User: My target is the PTS sugar transporter subunit IIA from Faecalibaculum rodentium, and my binder is a 76-residue minibinder.

Target: MLIGRFSKSEKEKKAQEKKLKEIPAVKAEPNVVYSPVKGRAAFITECSDPVFNQKSMGDGMVFIPEEELIVSPVNGTVMMVFPTKHAIGIRTEEGTELLIHMGLNTVSLEGRPFELYVGEGDTVKAGQKIARMDLKAIEAEGLSTETPVVITSMQAVTVQNTGTVNWGDSVMTITQKD

Starting binder: VIRSSYMVYFADVASQLLRLEREGGDVEEYVEEVLASVDDIDVSDEDVERFAERVLGRASPRLAERFLEAFRRLRR

Co-folded model of the target and the binder:
């Protein structure tokens, strides 16, 4: 029986969540996507990975986090958590599907740099803490921390803000199909 | 429509293949590993070919052809 171990692990996990910065409340608006990171934001075409920069996975943006905390960019439901924890799929309240891909080629790290605070089926709100991304561990492996956020349901986006961003800044809007 | 976890899996495969080609790594060995894993994850042959043509092929037609050749060889 591992009851005591689970209790200690949960305590440590909650302590880590408390040490993460508090994020201002986000007044989420329909079809608006908010920054999941504190760091930098750019057009998806500026991503260094051709799979993402050619929009094969959809239109969107690439983020370069400067802090480990990742928050939900939308109100919605977590529809997919990849087994290695580097990718999270969310369906918005409007039915749009987006993918958050933490780092590039980071599937090869087998989940080690990632801690998730949500699972499949969870309802999330924009600005809600969803993951921790160990930037130093990823960089120590020679991998990029670039983090695509792409609309896998293939709606177009209009980018509103690039450059320096904080968690919960509005960054792009989704154009719904007629 | 949220695509299956296979969409993410194949995107990562494409990214890894492109990285290996760029850095002079062993592309053929990785292709063999991917194809062995495809049998384990219950993906249709059509889905594998769609990945190679639409995702990998957009980024590198050469890698897509190598991948498809290996895939078809293993399916014989």
């Amino acid at each position: 029986m591992l009851i005591g171990r689970f209790s200690k692990s949960e305590k440590e996990k909650k302590a880590q969540e408390k040490k993460l910065k508090e994020i201002p409340a986000v007044k989420a608006e329909p079809n608006v996507v908010y920054s999941p990171v504190k760091g930098r934001a750019a057009f998806i075409t500026e991503c260094s990975d051709p799979v993402f920069n050619q929009k094969s996975m959809g239109d969107g943006m690439v983020f370069i986090p400067e802090e480990e905390l990742i928050v939900s960019p939308v109100n919605g439901t977590v529809m997919m958590v990849f087994p290695t924890k580097h990718a999270i799929g969310i369906r918005t309240e409007e039915g749009t599907e987006l993918l958050i891909h933490m780092g590039l080629n980071t599937v090869s790290l087998e989940g080690r740099p990632f801690e998730l605070y949500v699972g499949e089926g969870d309802t999330v709100k924009a600005g809600q803490k969803i993951a921790r991304m160990d930037l130093k561990a990823i960089e120590a492996e020679g991998l990029s921390t670039e983090t695509p956020v792409v609309i896998t349901s293939m709606q177009a986006v209009t980018v509103q803000n690039t450059g320096t961003v904080n968690w919960g800044d509005s960054v792009m809007t989704i154009t719904q199909k007629d | 429509v949220i695509r299956s976890s296979y969409m993410v899996y194949f995107a990562d495969v494409a990214s890894q293949l492109l990285r290996l080609e760029r850095e002079g790594g062993d592309v053929e060995e990785y292709v063999e590993e991917v194809l062995a894993s495809v049998d384990d994850i219950d993906v249709s042959d059509e889905d594998v070919e769609r990945f190679a043509e639409r995702v990998l092929g957009r980024a590198s037609p050469r890698l897509a052809e190598r991948f498809l050749e290996a895939f078809r060889r293993l399916r014989r």

What is the site like?

Advisor: The target offers a hydrophobic patch, including Met57, Met80, Phe82 and Leu99, with polar His86, His101 and Asp49 nearby. The binder lays its first helix across it. All structures and binding outcomes here come from computed models, not measurements.

User: I only have budget for variants that improve binding. Does S5F with D12S and R58Y qualify?

Advisor: It doesn't; predicted binding drops sharply. In the starting binder, Asp12 hydrogen-bonds to the target's His86 and His101, Ser5 grazes its Met80 and Phe82, and loop residue Arg58 rests on its Ser56. The variant has no reliable placement. An uncharged, shorter serine may fail to hold both histidines, but any of the mutations could be responsible. The start remains the parent sequence.

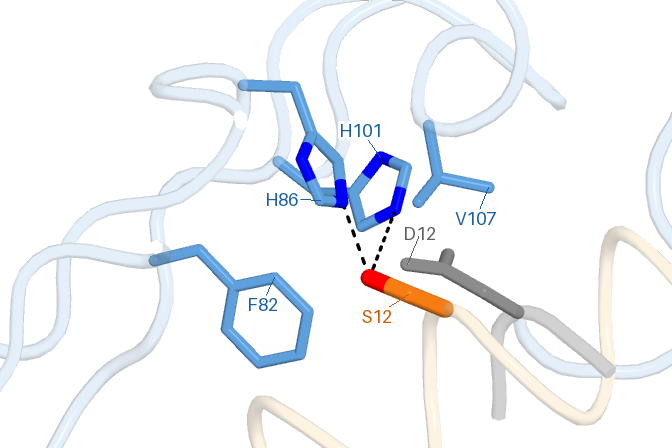
D12S, with the old side chain gray, the new one orange, and target residues Phe82, His86, His101 and Val107 blue. Each close-up shows one of several predicted models, with close polar atoms joined by dashes; the discussion ignores those that don't recur across predictions.

User: Does the Y9F, A11V, S15H variant enhance binding?

Advisor: No, it greatly reduces predicted binding and is discarded. On the binder's first helix, Tyr9 meets the target's Phe82, Ala11 sits against its Met57, and Ser15 hydrogen-bonds to its Asp49. The variant's position is again uncertain, so I can only suspect that valine and histidine crowd places suited to small residues.

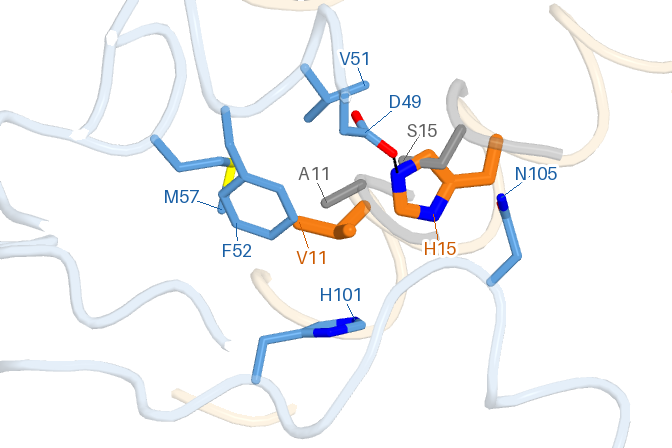
S15H and A11V, with target residues including Asp49, Val51 and Met57.

User: What happens to binding with L18I?

Advisor: It likely goes up. Binder residue 18, further along the first helix, touches the target's Pro50 before and after. Isoleucine branches closer to the backbone and may fit the proline ring better, though the contacts alone don't show why. L18I enters the parent sequence.

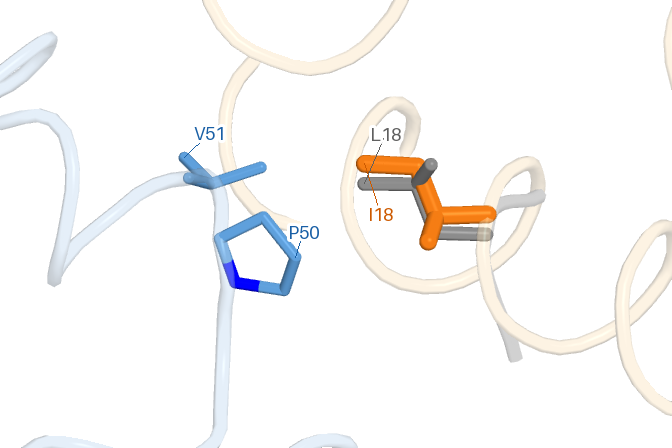
L18I beside target Pro50 and Val51.

User: Is binding diminished with D12Q, S15N and R54Y?

Advisor: Yes, severely in the prediction, so the parent sequence stands. The binder's Asp12 and Ser15 supply hydrogen bonds to the target's histidines and Asp49, while its third-helix Arg54 only brushes target Ser56. No dependable complex emerges for the variant. The amides are polar but longer, and glutamine lacks aspartate's charge, so they may not reproduce those bonds.

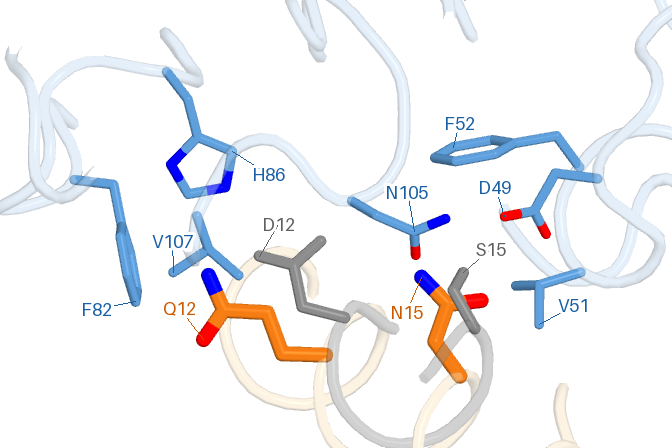
D12Q and S15N, with target residues including Asp49, His86 and Val107.

User: Do M7I, Y9H and I18V make this a better binder?

Advisor: No, a much worse one by prediction, and they are dropped. All three first-helix positions keep their target partners: Met57 and Thr152 for residue 7, Phe82 for 9, and Pro50 for 18. Elsewhere, contacts shift: binder Ala59 loses target Pro50 and Val51, while binder Ala14 and Arg22 pick them up. The binder may be sitting differently, but no single cause stands out.

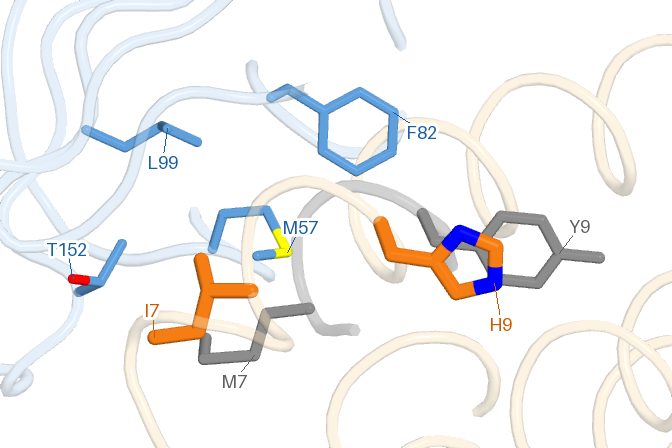
M7I and Y9H, with target Met57, Phe82, Leu99 and Thr152.

User: Does S5D with R50M earn a place in my budget?

Advisor: It qualifies; predicted binding goes up, and both join the parent sequence. Binder residue 5, early in the first helix, lies against target Phe82 as serine or aspartate. Residue 50, in the third helix, has no lasting target contact either way. Aspartate often stabilizes the start of a helix, but the contacts don't explain the gain or assign the credit.

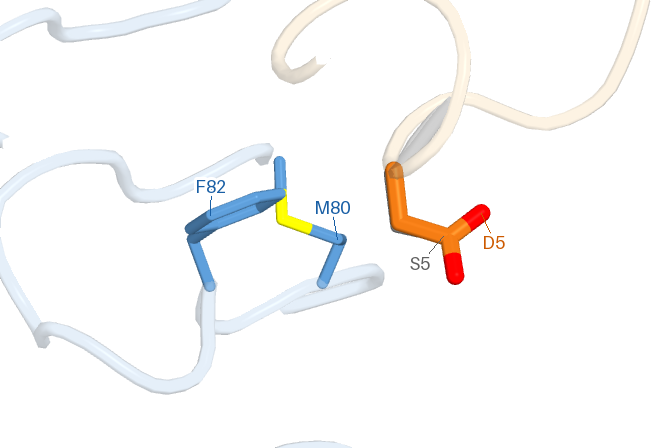
S5D near target Met80 and Phe82.

User: Do S4L, M7L and R75Q enhance binding?

Advisor: Yes, they enhance modelled binding and are carried forward. The binder's Ser4 touches only target Met80, whereas Leu4 also reaches Met79 and Thr152, plausibly covering more nonpolar surface. Leu7 keeps methionine's contacts with target Met57 and Thr152, and residue 75, in the fourth helix, makes no consistent contact. The wider reach is suggestive, but the gain belongs to the set.

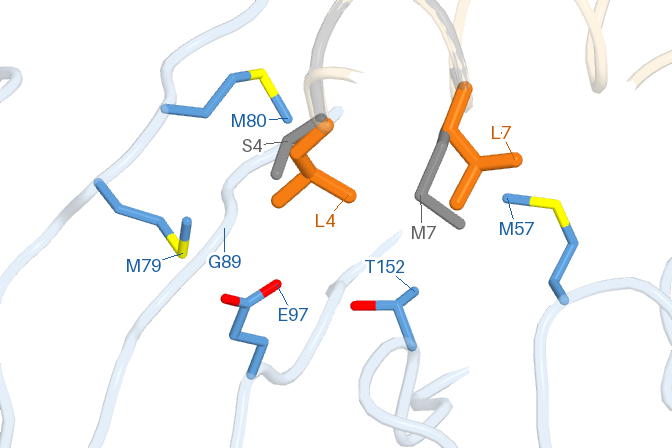
S4L and M7L, with target residues including Met57, Met79, Met80 and Thr152.

User: What happens with L4F, D5S and R58H?

Advisor: Binding likely falls a long way, so the parent sequence is unchanged. The binder's Phe4 keeps leucine's partners and adds target Gly89, Glu97, Leu98 and Leu99. Meanwhile, Ser5 loses aspartate's contact with target Met80, and His58 only skims target Gln54 and Ser56, where arginine rests against Ser56. The ring may be too bulky, or the other losses may outweigh it.

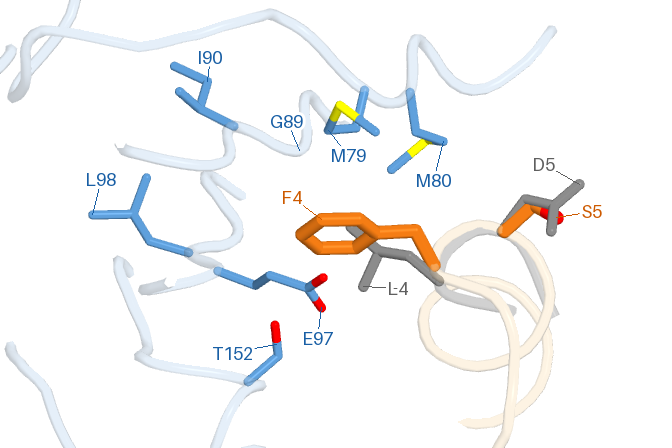
L4F and D5S, with target residues including Met79, Met80, Gly89 and Glu97.

User: Is binding diminished with Q16L, L35I and A52I?

Advisor: No; it is predicted to be enhanced, and the parent sequence takes all three. Binder residue 16, on the first helix, just grazes target Asn105 before and after. Residues 35 and 52, in the second and third helices, form no stable target contacts. However, binder Arg54 gains a hydrogen bond to the backbone of target Thr152, and Arg58 trades its contact with target Ser56 for a bond to the Lys55 backbone. Altered packing within the binder may position these arginines better.

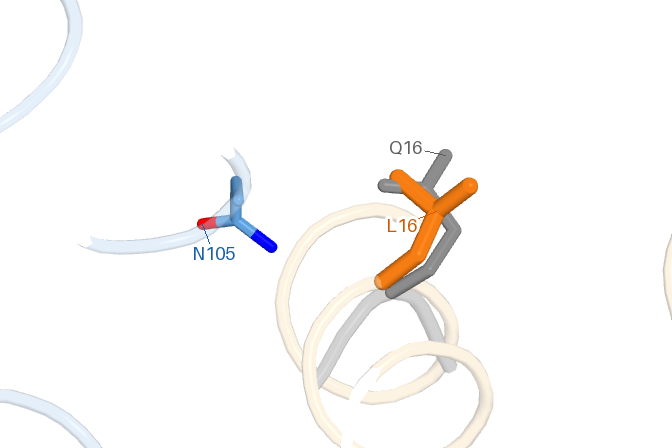
Q16L near target Asn105.

User: Do V34A and G57E make it a better binder?

Advisor: No, the models make it far worse, and neither is kept. Neither binder position, 34 in the second helix or 57 in a loop, holds onto the target before or after. Yet neighboring Arg58 loses a hydrogen bond to the backbone of target Gln54. Replacing flexible glycine may distort the loop, or the smaller alanine may loosen the fold.

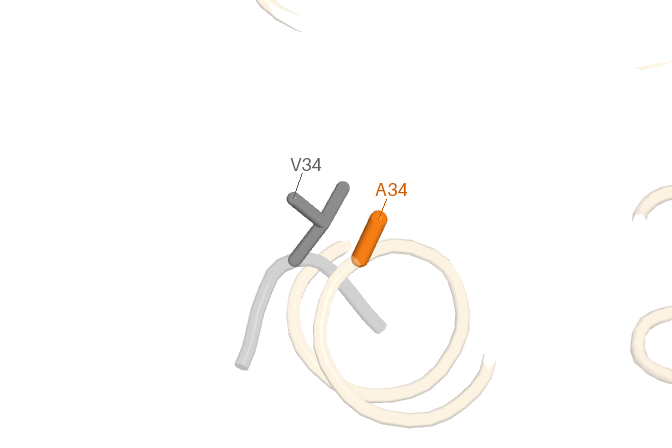
V34A, with no target residue close enough to be drawn.

User: Does L7I with Y9F qualify for my budget?

Advisor: It doesn't; expected binding goes down steeply, so the parent sequence stays. The binder's Phe9 meets target Phe82 just as tyrosine does. Its Ile7 keeps target Met57 but loses Thr152, and its Arg54 loses the bond to that threonine's backbone. Isoleucine at 7 also appears in an earlier losing trial, so its branching may suit this spot poorly.

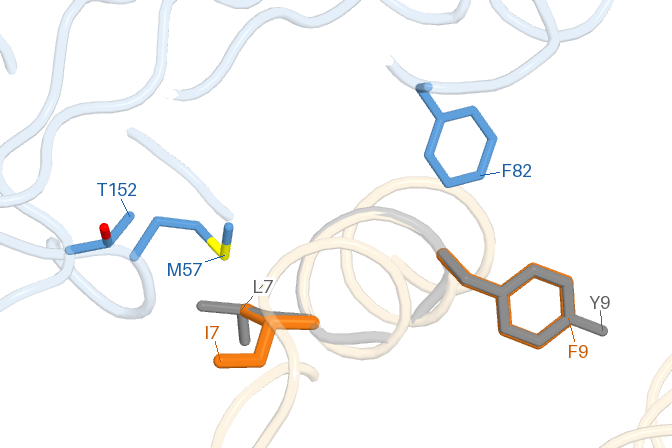
L7I and Y9F, with target Met57, Phe82 and Thr152.

User: Does combining E28D, V34A and G57E enhance binding?

Advisor: No, computed binding is much reduced, and the set is discarded. Binder residue 28, also in the second helix, has no steady hold on the target in either form, nor do the other two. As with the pair alone, binder Arg22 and Val55 gain contacts with target Pro50 and Ser56, hinting at a similar rearrangement that E28D doesn't rescue.

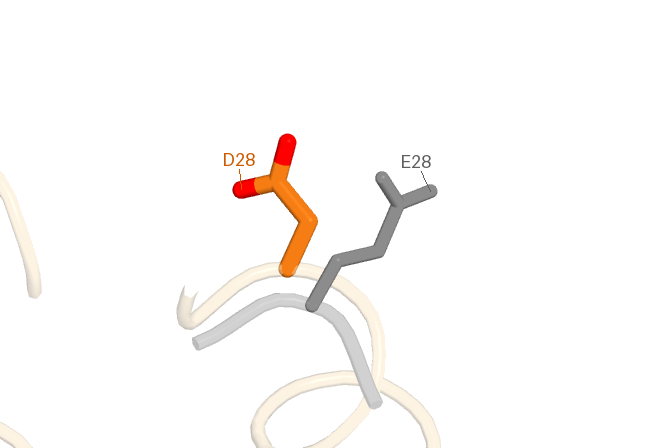
E28D, with no target residue near enough to appear.

User: What happens to binding with Y9F and S37E?

Advisor: It likely stays put, as does the parent sequence. Binder residue 9 still lies against target Phe82, and second-helix residue 37 makes no regular contact either way. Tyrosine's hydroxyl seems dispensable, which points toward L7I as the trouble in the earlier pair.

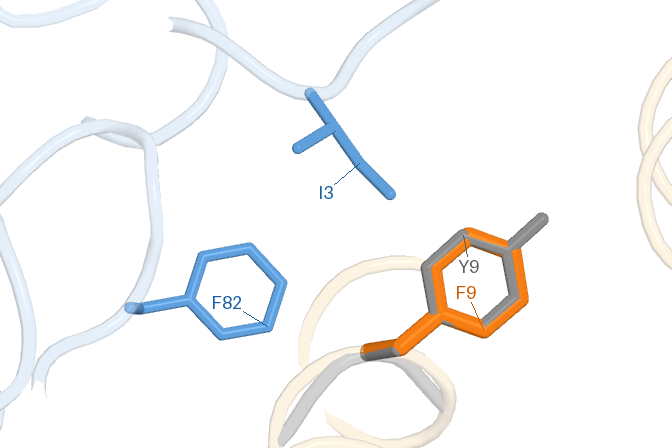
Y9F, with target Ile3 and Phe82.

User: Is binding diminished with Y9F, Y30F and F67M?

Advisor: No, it is predicted to be about the same, and the parent sequence is retained. The binder's Phe9 again preserves the contact with target Phe82. Residues 30 and 67, in the second and fourth helices, don't engage the target steadily before or after. Binder Leu16 and Arg58 gain contacts with target Asn105 and Gln54, without evident benefit.

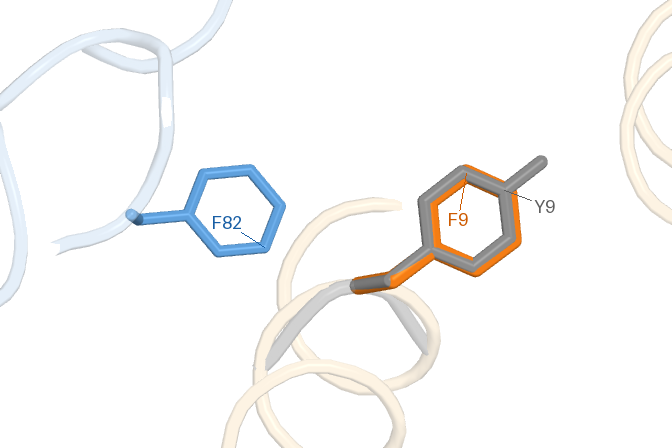
Y9F beside target Phe82.

User: Does L4Q make this a better binder?

Advisor: No, it's essentially no different in the prediction, so leucine stays. The binder's Gln4 gives up target Met79, keeps Met80, and hydrogen-bonds to Thr152 instead of simply resting against it. The bond may offset the lost packing, suggesting this position needn't be strictly hydrophobic.

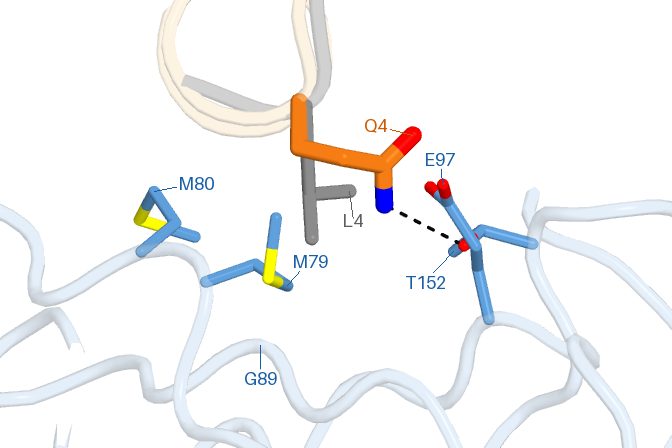
L4Q, with target residues including Met79, Met80 and Thr152.

User: Which design is best overall?

Advisor: The parent sequence carrying S4L, S5D, M7L, Q16L, L18I, L35I, R50M, A52I and R75Q. It is predicted to bind far better than the start, with a confidently modelled interface.

Final binder: VIRLDYLVYFADVASLLIRLEREGGDVEEYVEEVIASVDDIDVSDEDVEMFIERVLGRASPRLAERFLEAFRRLQR

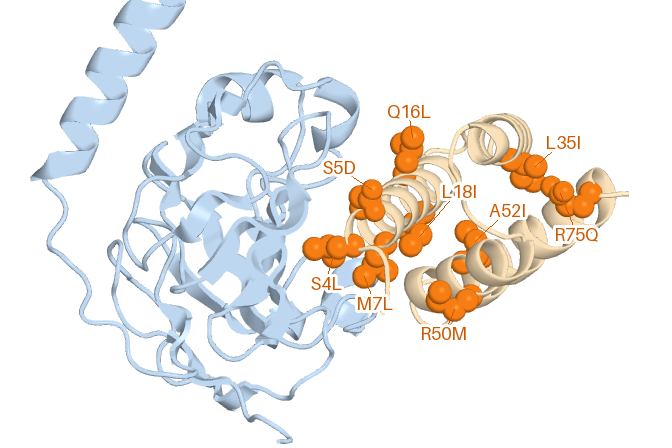
The final complex, with the target pale blue, the binder pale orange, and side chains that differ from the start as orange spheres.

User: What does this target want from a binder?

Advisor: The predictions favor a first helix that covers the hydrophobic patch with moderately sized side chains. That means leucine or glutamine at binder position 4 against target Met80 and Thr152, Leu7 and Ala11 against Met57, and Val8 against Phe82, Ala87 and Leu99. Asp5 and either tyrosine or phenylalanine at 9 also meet target Phe82, while Ile18 suits Pro50.

The favored design also keeps short polar side chains on that helix: Asp12 for the target's His86 and His101, and Ser15 for its Asp49. Beyond it, binder Arg54 and Arg58 bond to the target's backbone, and Ala59 lies against its Pro50 and Val51.

The models argue against replacing binder Asp12, Ser15 or Arg58, placing isoleucine at 7 or phenylalanine at 4, and pairing V34A with G57E. Those mutations all come in groups, so individual blame remains an inference.